Student: What stands out at this site on the EthD domain-containing protein?

Tutor: An asparagine set among glycines in a loop, offering hydrogen bonds beside a hydrophobic patch. The structures we discuss are models, and every effect on binding is computed from them rather than measured.

Student: The target sequence is: MSRPLGLPSLTGRGGTHGPPATLDHHAGNDTQQAHDAFLRIATNRRERTMIKVSILYPYREGGRFDVDYYCGTHMPLAAKLFGAALKGWSVDIGINAGPPGSPPPFVAAGHFLFDTADAFYEVFKPASDTLLADIPNYTDGGNGKILISEVKVTV

The starting nanobody, numbered sequentially along its chain, is: QVQLVESGGGSVQAGGSLRLSCAASGNIDDTNTFGWFRQAPGKEREGVAALNVQFGLTYYADSVKGRFTVSLDNAKNTVYLQMNSLKPEDTALYYCAALLRMGADDYLDPDEYDYWGQGTQVTVSA

Predicted complex (target, then binder):
């Protein structure tokens, strides 16, 4: 009997390296060392393409979504299971759609950052049974939406 | 509402192969998981295979691992069960099922599933 593990029913349920550090400086050129280090950092950031895995929980009138459990138990469990491959995570809770006071299209969104999609799938496969089995603990939700995307711009 | 229609059943000799199809229609974009189940005469319905479309994960009963493969053709909204190296013990009425709920404790548990097809008969002769 196989138990699904991983992020909750999030169908439809998400790149870096440093610049080459070629530093050419002498004791009298400490400013050059700082400039070279800065360029290495800037080049590294420009070469990175991160992958974001977004798990979007559609809003359902009368549906259950336990925000405290999701933020305090489920997402930390995912982070622990994903380990060093996970570069960051966040949770958004829906307030409304464009019109104030309107129902949000999503009650919640969980986001995970990885260097590549393969890095996500490698850690998700062994974690999936545990994570998917945990979903009923915070939602009675229907079909989830999963977006795996490139982070093209961060300002 | 999801409608599921199975086809491809029939009679085959042991060692043979069959491919079952499950055509899905209706609000199928809401489906998180498709499952294949079977019921032999005098036995309870049991899970055979499942495909979680959210992450592309597949699940198989131990009795069919390595012989059966579940897959999805999104363009045709059709779930397949490829059955190879068939045995007389595989004889059963086979059902396709859809699970709309995100996550489940056991994707091979028929009680997790929301919508069911009417079944297609598979008979494997010794």
């Amino acid at each position: 009997m196989s138990r699904p593990l991983g992020l909750p029913s999030l169908t439809g349920r998400g790149g870096t390296h440093g610049p080459p550090a070629t530093l050419d400086h002498h004791a009298g050129n400490d400013t050059q060392q700082a400039h070279d280090a800065f360029l290495r950092i800037a080049t590294n950031r420009r070469e990175r393409t991160m992958i974001k895995v977004s798990i979007l929980y559609p809003y359902r009138e009368g549906g259950r979504f336990d925000v405290d459990y999701y933020c305090g138990t489920h997402m930390p469990l995912a982070a622990k299971l994903f380990g060093a491959a996970l570069k960051g995570w966040s949770v958004d809770i829906g307030i409304n759609a464009g019109p104030p006071g309107s129902p949000p299209p999503f009650v919640a969104a969980g986001h995970f950052l990885f260097d590549t999609a393969d890095a996500f799938y490698e850690v998700f496969k062994p974690a999936s049974d545990t994570l998917l089995a945990d979903i009923p603990n915070y939602t009675d939700g229907g079909n989830g939406k999963i977006l795996i995307s490139e982070v093209k711009v961060t300002v | 509402q999801v409608q599921l229609v199975e086809s491809g059943g029939g009679s085959v000799q042991a060692g043979g192969s069959l491919r079952l199809s499950c055509a899905a229609s209706g609000n199928i974009d809401d489906t998180n998981t498709f499952g294949w189940f079977r019921q032999a005469p005098g036995k309870e319905r049991e899970g055979v295979a499942a495909l979680n479309v959210q992450f592309g994960l597949t699940y198989y009963a131990d009795s069919v691992k390595g012989r059966f493969t579940v897959s999805l053709d999104n363009a045709k909204n059709t779930v397949y069960l490829q059955m190879n190296s068939l045995k007389p013990e595989d004889t059963a009425l086979y059902y396709c099922a859809a699970l709309l709920r995100m996550g489940a404790d056991d994707y091979l548990d028929p009680d997790e599933y929301d919508y069911w097809g009417q079944g297609t008969q598979v008979t494997v002769s010794a």

How do they meet?

Tutor: That asparagine is the target's Asn143, hydrogen-bonded by the binder's Asp29, Asp30 and Asn32 in CDR1. In CDR2, Phe55 rests against the target's Phe120, Phe124 and Ile146. In CDR3, Met102 lies against the target's Tyr57 and Gly144, and Tyr107 against its Leu132.

Student: Take T31V/A104S. In the binder, Thr31 grazes the target's Asn143, and Ala104 grazes its Leu132 and Ala133.

Tutor: This variant is predicted to bind far more weakly, with no reliable pose. Either substitution could be responsible.

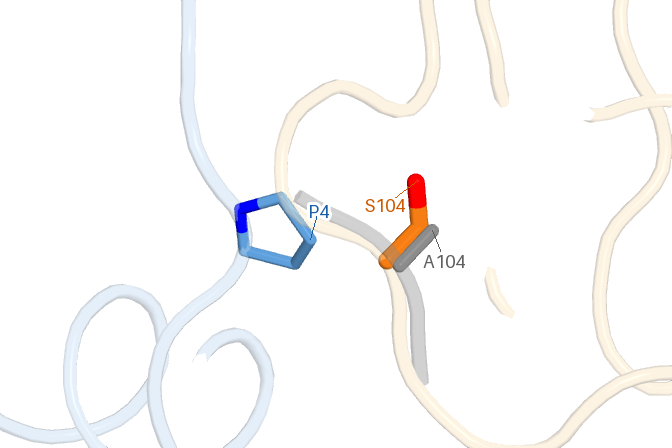
A104S laid onto the earlier pose near the target's Pro4, with the old side chain gray, the new one orange and target residues blue. Only one of the repeated predictions is pictured each time, with dashes for its possible hydrogen bonds; the discussion ignores those that don't recur across predictions.

Student: And T31V alone, replacing the hydroxyl of that CDR1 threonine with a methyl?

Tutor: It also ranks far worse and finds no dependable pose. Valine alone does the damage here, though threonine's faint contact hardly explains why.

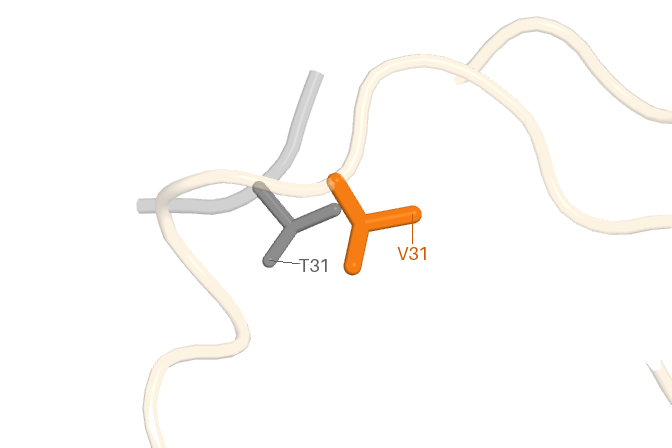
T31V, with no target residue close enough to be drawn.

Student: What about T31V/D105K? Asp105, in CDR3, only brushes the target's Ala133.

Tutor: The pair is predicted to bind more tightly and becomes the best design so far. Val31 makes no lasting contact, but Lys105 hydrogen-bonds to the target's Asn137, and the binder's Ala104 gains a backbone bond with the target's Leu132. Comparison with T31V alone credits the lysine, which may help CDR3 settle against the helix.

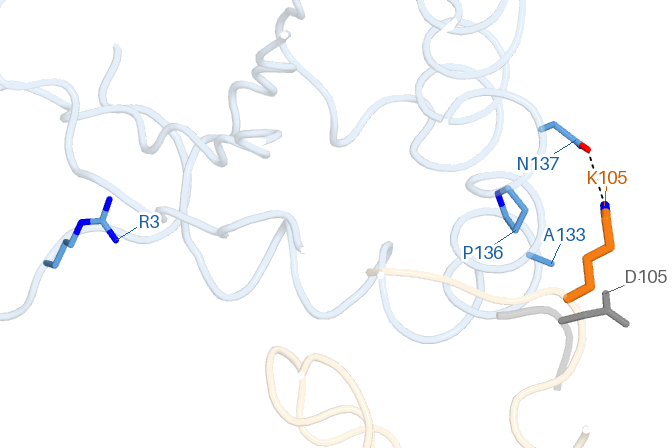
D105K beside the target's Arg3, Ala133, Pro136 and Asn137.

Student: Building on that, Y59I/Y107N? Tyr59 in CDR2 skims the target's Asp129 and Leu132, while Tyr107 leans on that leucine.

Tutor: Expect it to hurt badly; the model cannot place the binder with confidence. Losing aromatic cover over the leucine is a plausible cause, but the two substitutions are not separated.

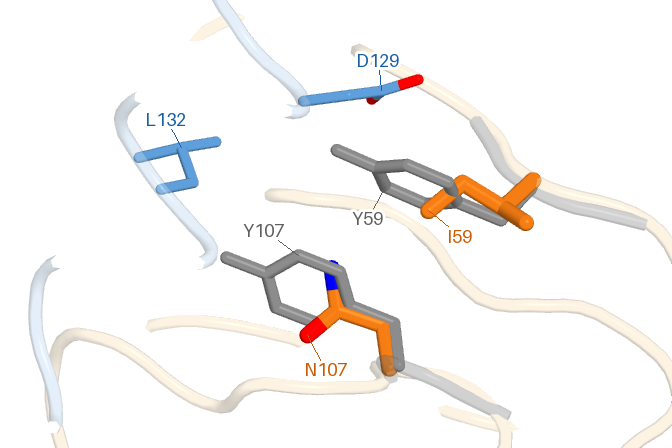
Y59I/Y107N laid onto the earlier pose, with the target's Asp129 and Leu132.

Student: How does L57V/R101I fare? The binder's Leu57, in CDR2, lightly touches the target's Phe124, Ser128 and Leu132. Arg101, in CDR3, lies against the target's Gly141.

Tutor: It ranks far below the best design so far, without a trustworthy pose. Both new side chains branch near the backbone and could strain their loops, but this pair cannot show which matters.

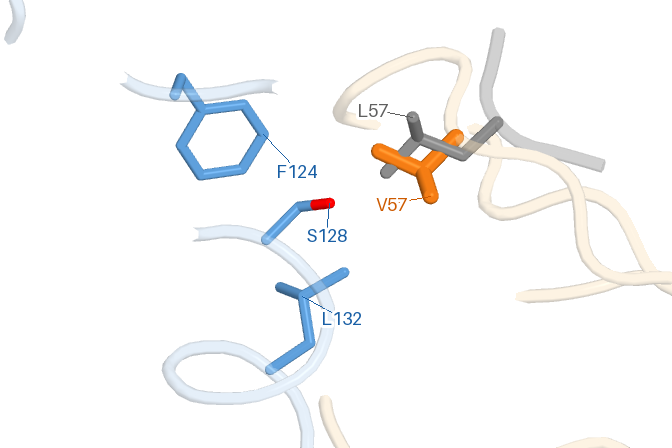
L57V beside the target's Phe124, Ser128 and Leu132.

Student: Consider M102K. Met102 now nestles among the target's Ile55, Ile135, Gly144 and Ile146, with a backbone bond to its Gly142.

Tutor: Predicted binding is much weaker, and no convincing pose emerges. Lysine is similarly long and flexible, but it would probably bury a charge in a hydrophobic pocket.

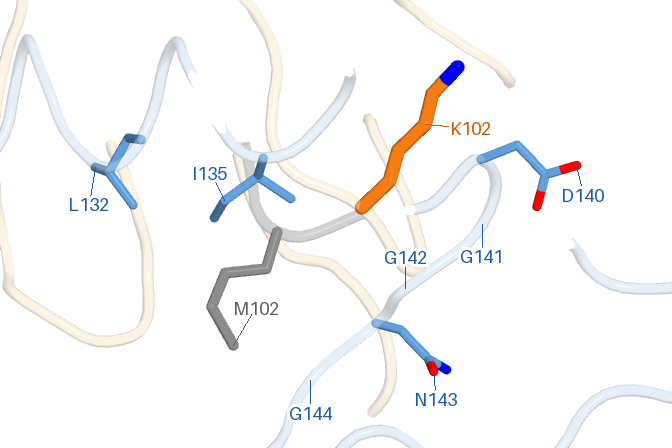
M102K laid onto the earlier pose, with the target's Leu132, Ile135 and Asp140 through Gly144.

Student: What does R101I do by itself, at that contact with the target's Gly141?

Tutor: It ranks far worse, again with an uncertain pose. Arginine's reach or positive charge may suit this loop, which includes the target's Asp140. This substitution could explain the L57V/R101I result, leaving L57V unjudged.

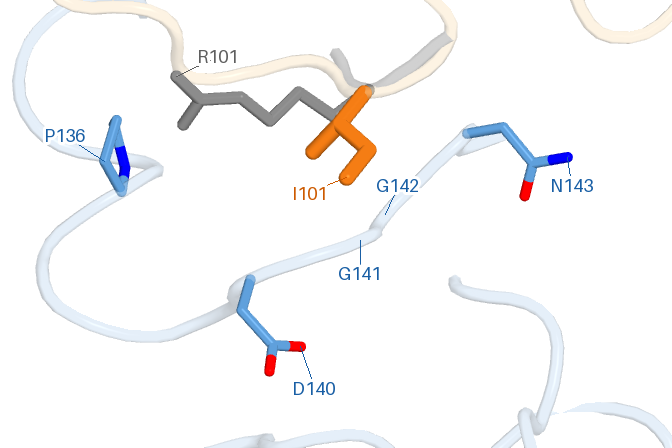
R101I laid onto the earlier pose, with the target's Pro136 and Asp140 through Asn143.

Student: And F55V/G103R? Phe55 presses on the target's Phe124 and Ile146. Gly103, in CDR3, just meets its Leu132, Ile135 and Pro136.

Tutor: That is expected to hurt greatly, and the binder has no settled placement. Valine may leave a gap where the ring was, or arginine may crowd the helix.

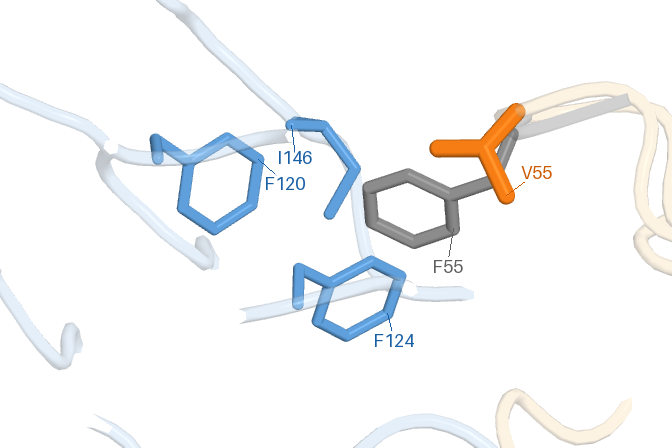
F55V laid onto the earlier pose, with the target's Phe120, Phe124 and Ile146.

Student: What of A104S/D106N, both in CDR3? Ala104 bonds through its backbone to the target's Leu132, and Asp106 has no regular contact.

Tutor: This ranks better, and both substitutions join the best design so far. Ser104 keeps the backbone bond, and Asn106 stays clear of the target. Met102 regains the target's Tyr57, while Lys105 trades its bond to Asn137 for packing against Ala133. The added hydroxyl or the removed charge may adjust the loop, but neither is isolated.

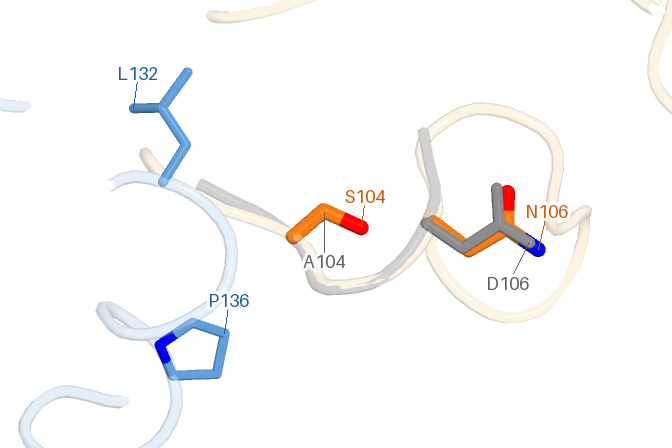
A104S/D106N near the target's Leu132 and Pro136.

Student: Then F55M/G103A? Phe55 still sits against the target's Phe124 and Ile146, and Gly103 close to its Leu132, Ile135 and Pro136.

Tutor: Predicted binding falls sharply, with no reliable pose. Even these milder substitutions are poorly tolerated together, suggesting a need for the aromatic ring, the glycine's small size, or both.

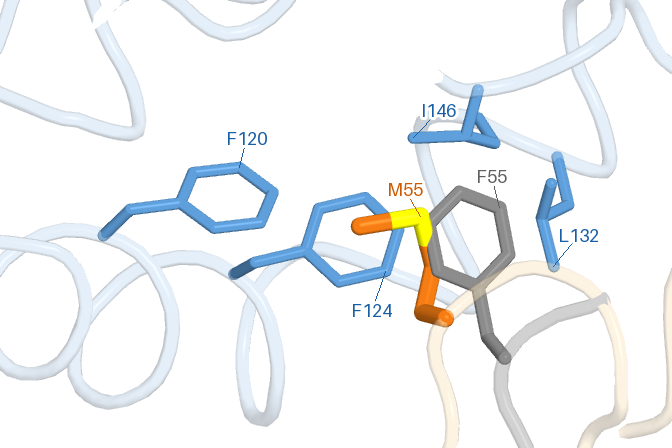
F55M beside the target's Phe120, Phe124, Leu132 and Ile146.

Student: How about L57P/L100R? Leu57 grazes the target's Lys125, Ser128 and Leu132, and Leu100 in CDR3 grazes its Gly142 and Asn143.

Tutor: It ranks much worse. The pose shifts, with Pro57 only skimming the target's Phe124 and Ser128, and Arg100 approaching the target's Arg60. The binder's Asp29 gains a backbone bond to Lys145, but its Gln54 loses a bond to Asn143. Charge repulsion or proline's rigidity could be to blame.

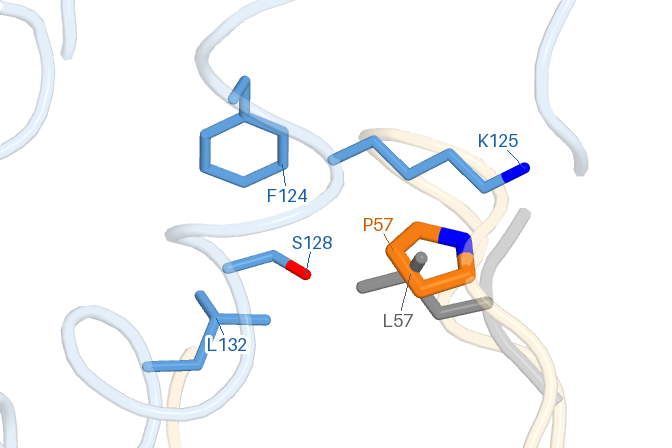
L57P beside the target's Phe124, Lys125, Ser128 and Leu132.

Student: And L57S/S104G? Leu57 has those same light contacts, and Ser104 has its backbone bond to the target's Leu132.

Tutor: The variant is predicted to bind far more weakly, and its placement is unresolved. Serine gives up hydrophobic surface, while glycine could still make the backbone bond but may loosen CDR3.

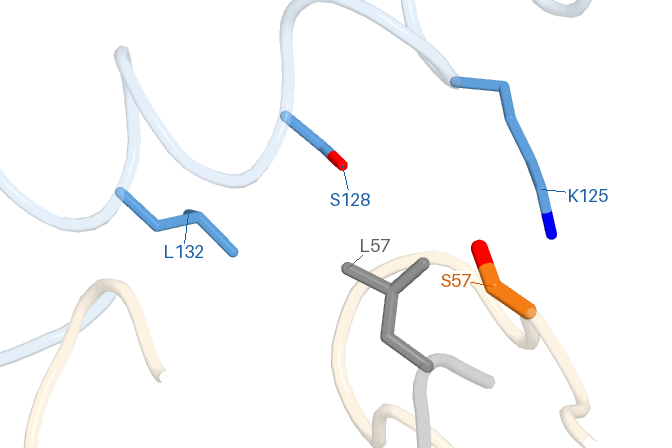
L57S beside the target's Lys125, Ser128 and Leu132.

Student: What happens with S104R/K105N? Ser104 holds that backbone bond, and Lys105 rests on the target's Ala133.

Tutor: A large loss is expected, with no credible pose. Arginine may be too bulky so near the helix, or asparagine too short to replace lysine's packing.

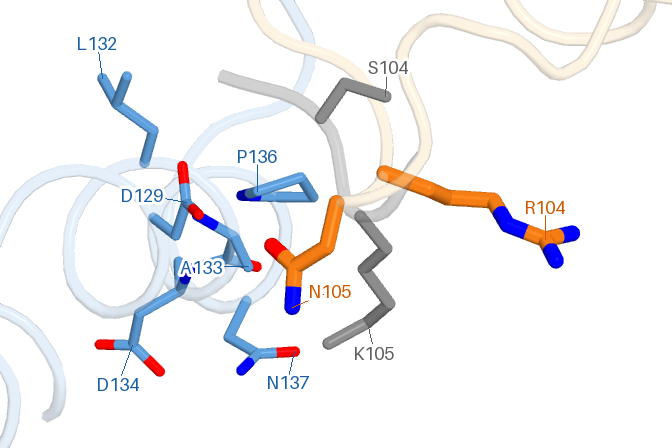
S104R/K105N laid onto the earlier pose, with the target's Asp129, Leu132, Ala133, Asp134, Pro136 and Asn137.

Student: What about L57Q/L100K? One leucine brushes the target's helix around Ser128, the other its Gly142 and Asn143.

Tutor: It ranks far worse, despite new contacts. In a shifted pose, Gln57 hydrogen-bonds to the target's Ser128, the binder's Asp30 forms a salt bridge with Lys145, and Lys100 keeps the light loop contacts. However, the binder's Asn32 and Gln54 lose their bonds to Asn143, and Met102 leaves the target's Tyr57. Those central contacts probably outweigh the gains.

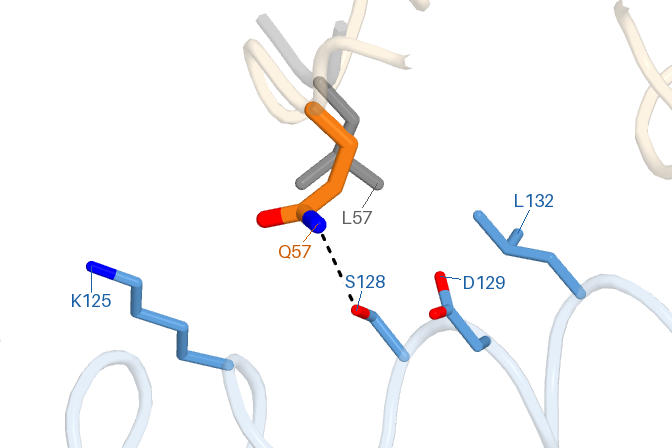
L57Q beside the target's Lys125, Ser128, Asp129 and Leu132.

Student: And Q54N? Gln54, in CDR2, hydrogen-bonds to the target's Asn143 and Gly144 backbone, and lies against its Ile146.

Tutor: This is predicted to bind more tightly and is carried forward. Asn54 keeps the same contacts, so they do not explain the gain. Perhaps the shorter amide gives up less flexibility to make them.

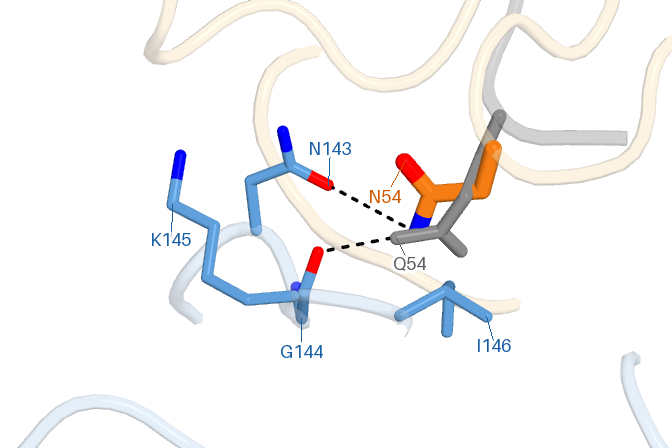
Q54N beside the target's Asn143, Gly144, Lys145 and Ile146.

Student: Which design is best overall?

Tutor: The one carrying T31V/Q54N/A104S/D105K/D106N. It ranks far better than the start and has a confidently modelled interface, where even Val31 makes a backbone bond to the target's Asn143.

Its sequence is: QVQLVESGGGSVQAGGSLRLSCAASGNIDDVNTFGWFRQAPGKEREGVAALNVNFGLTYYADSVKGRFTVSLDNAKNTVYLQMNSLKPEDTALYYCAALLRMGSKNYLDPDEYDYWGQGTQVTVSA

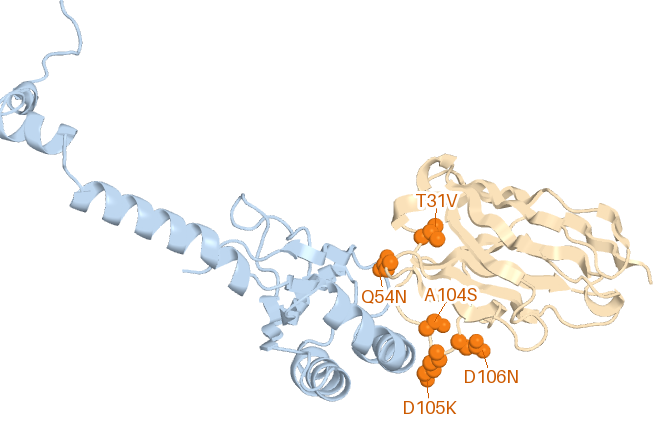
The whole final complex, with the target pale blue, the binder pale orange and side chains that differ from the start as orange spheres.

Student: So what does this target want from a binder?

Tutor: The predictions favor hydrogen bonds around the target's Asn143, supplied by the CDR1 backbone and the short amides of Asn32 and Asn54. They favor uncharged, hydrophobic Met102 in the pocket by the target's Ile55, Tyr57 and Ile135, Arg101 against its Gly141, and lysine over aspartate at binder position 105.

Evidence from paired substitutions is less certain, but supports keeping the binder's Phe55 and Leu57 against the target's Phe124, Tyr107 against its Leu132, and Gly103 and a small residue at 104 beside the helix. Avoid a charge at binder position 102, be wary of a positive one at 100, and do not trade the bonds to the target's Asn143 for new contacts at the edge.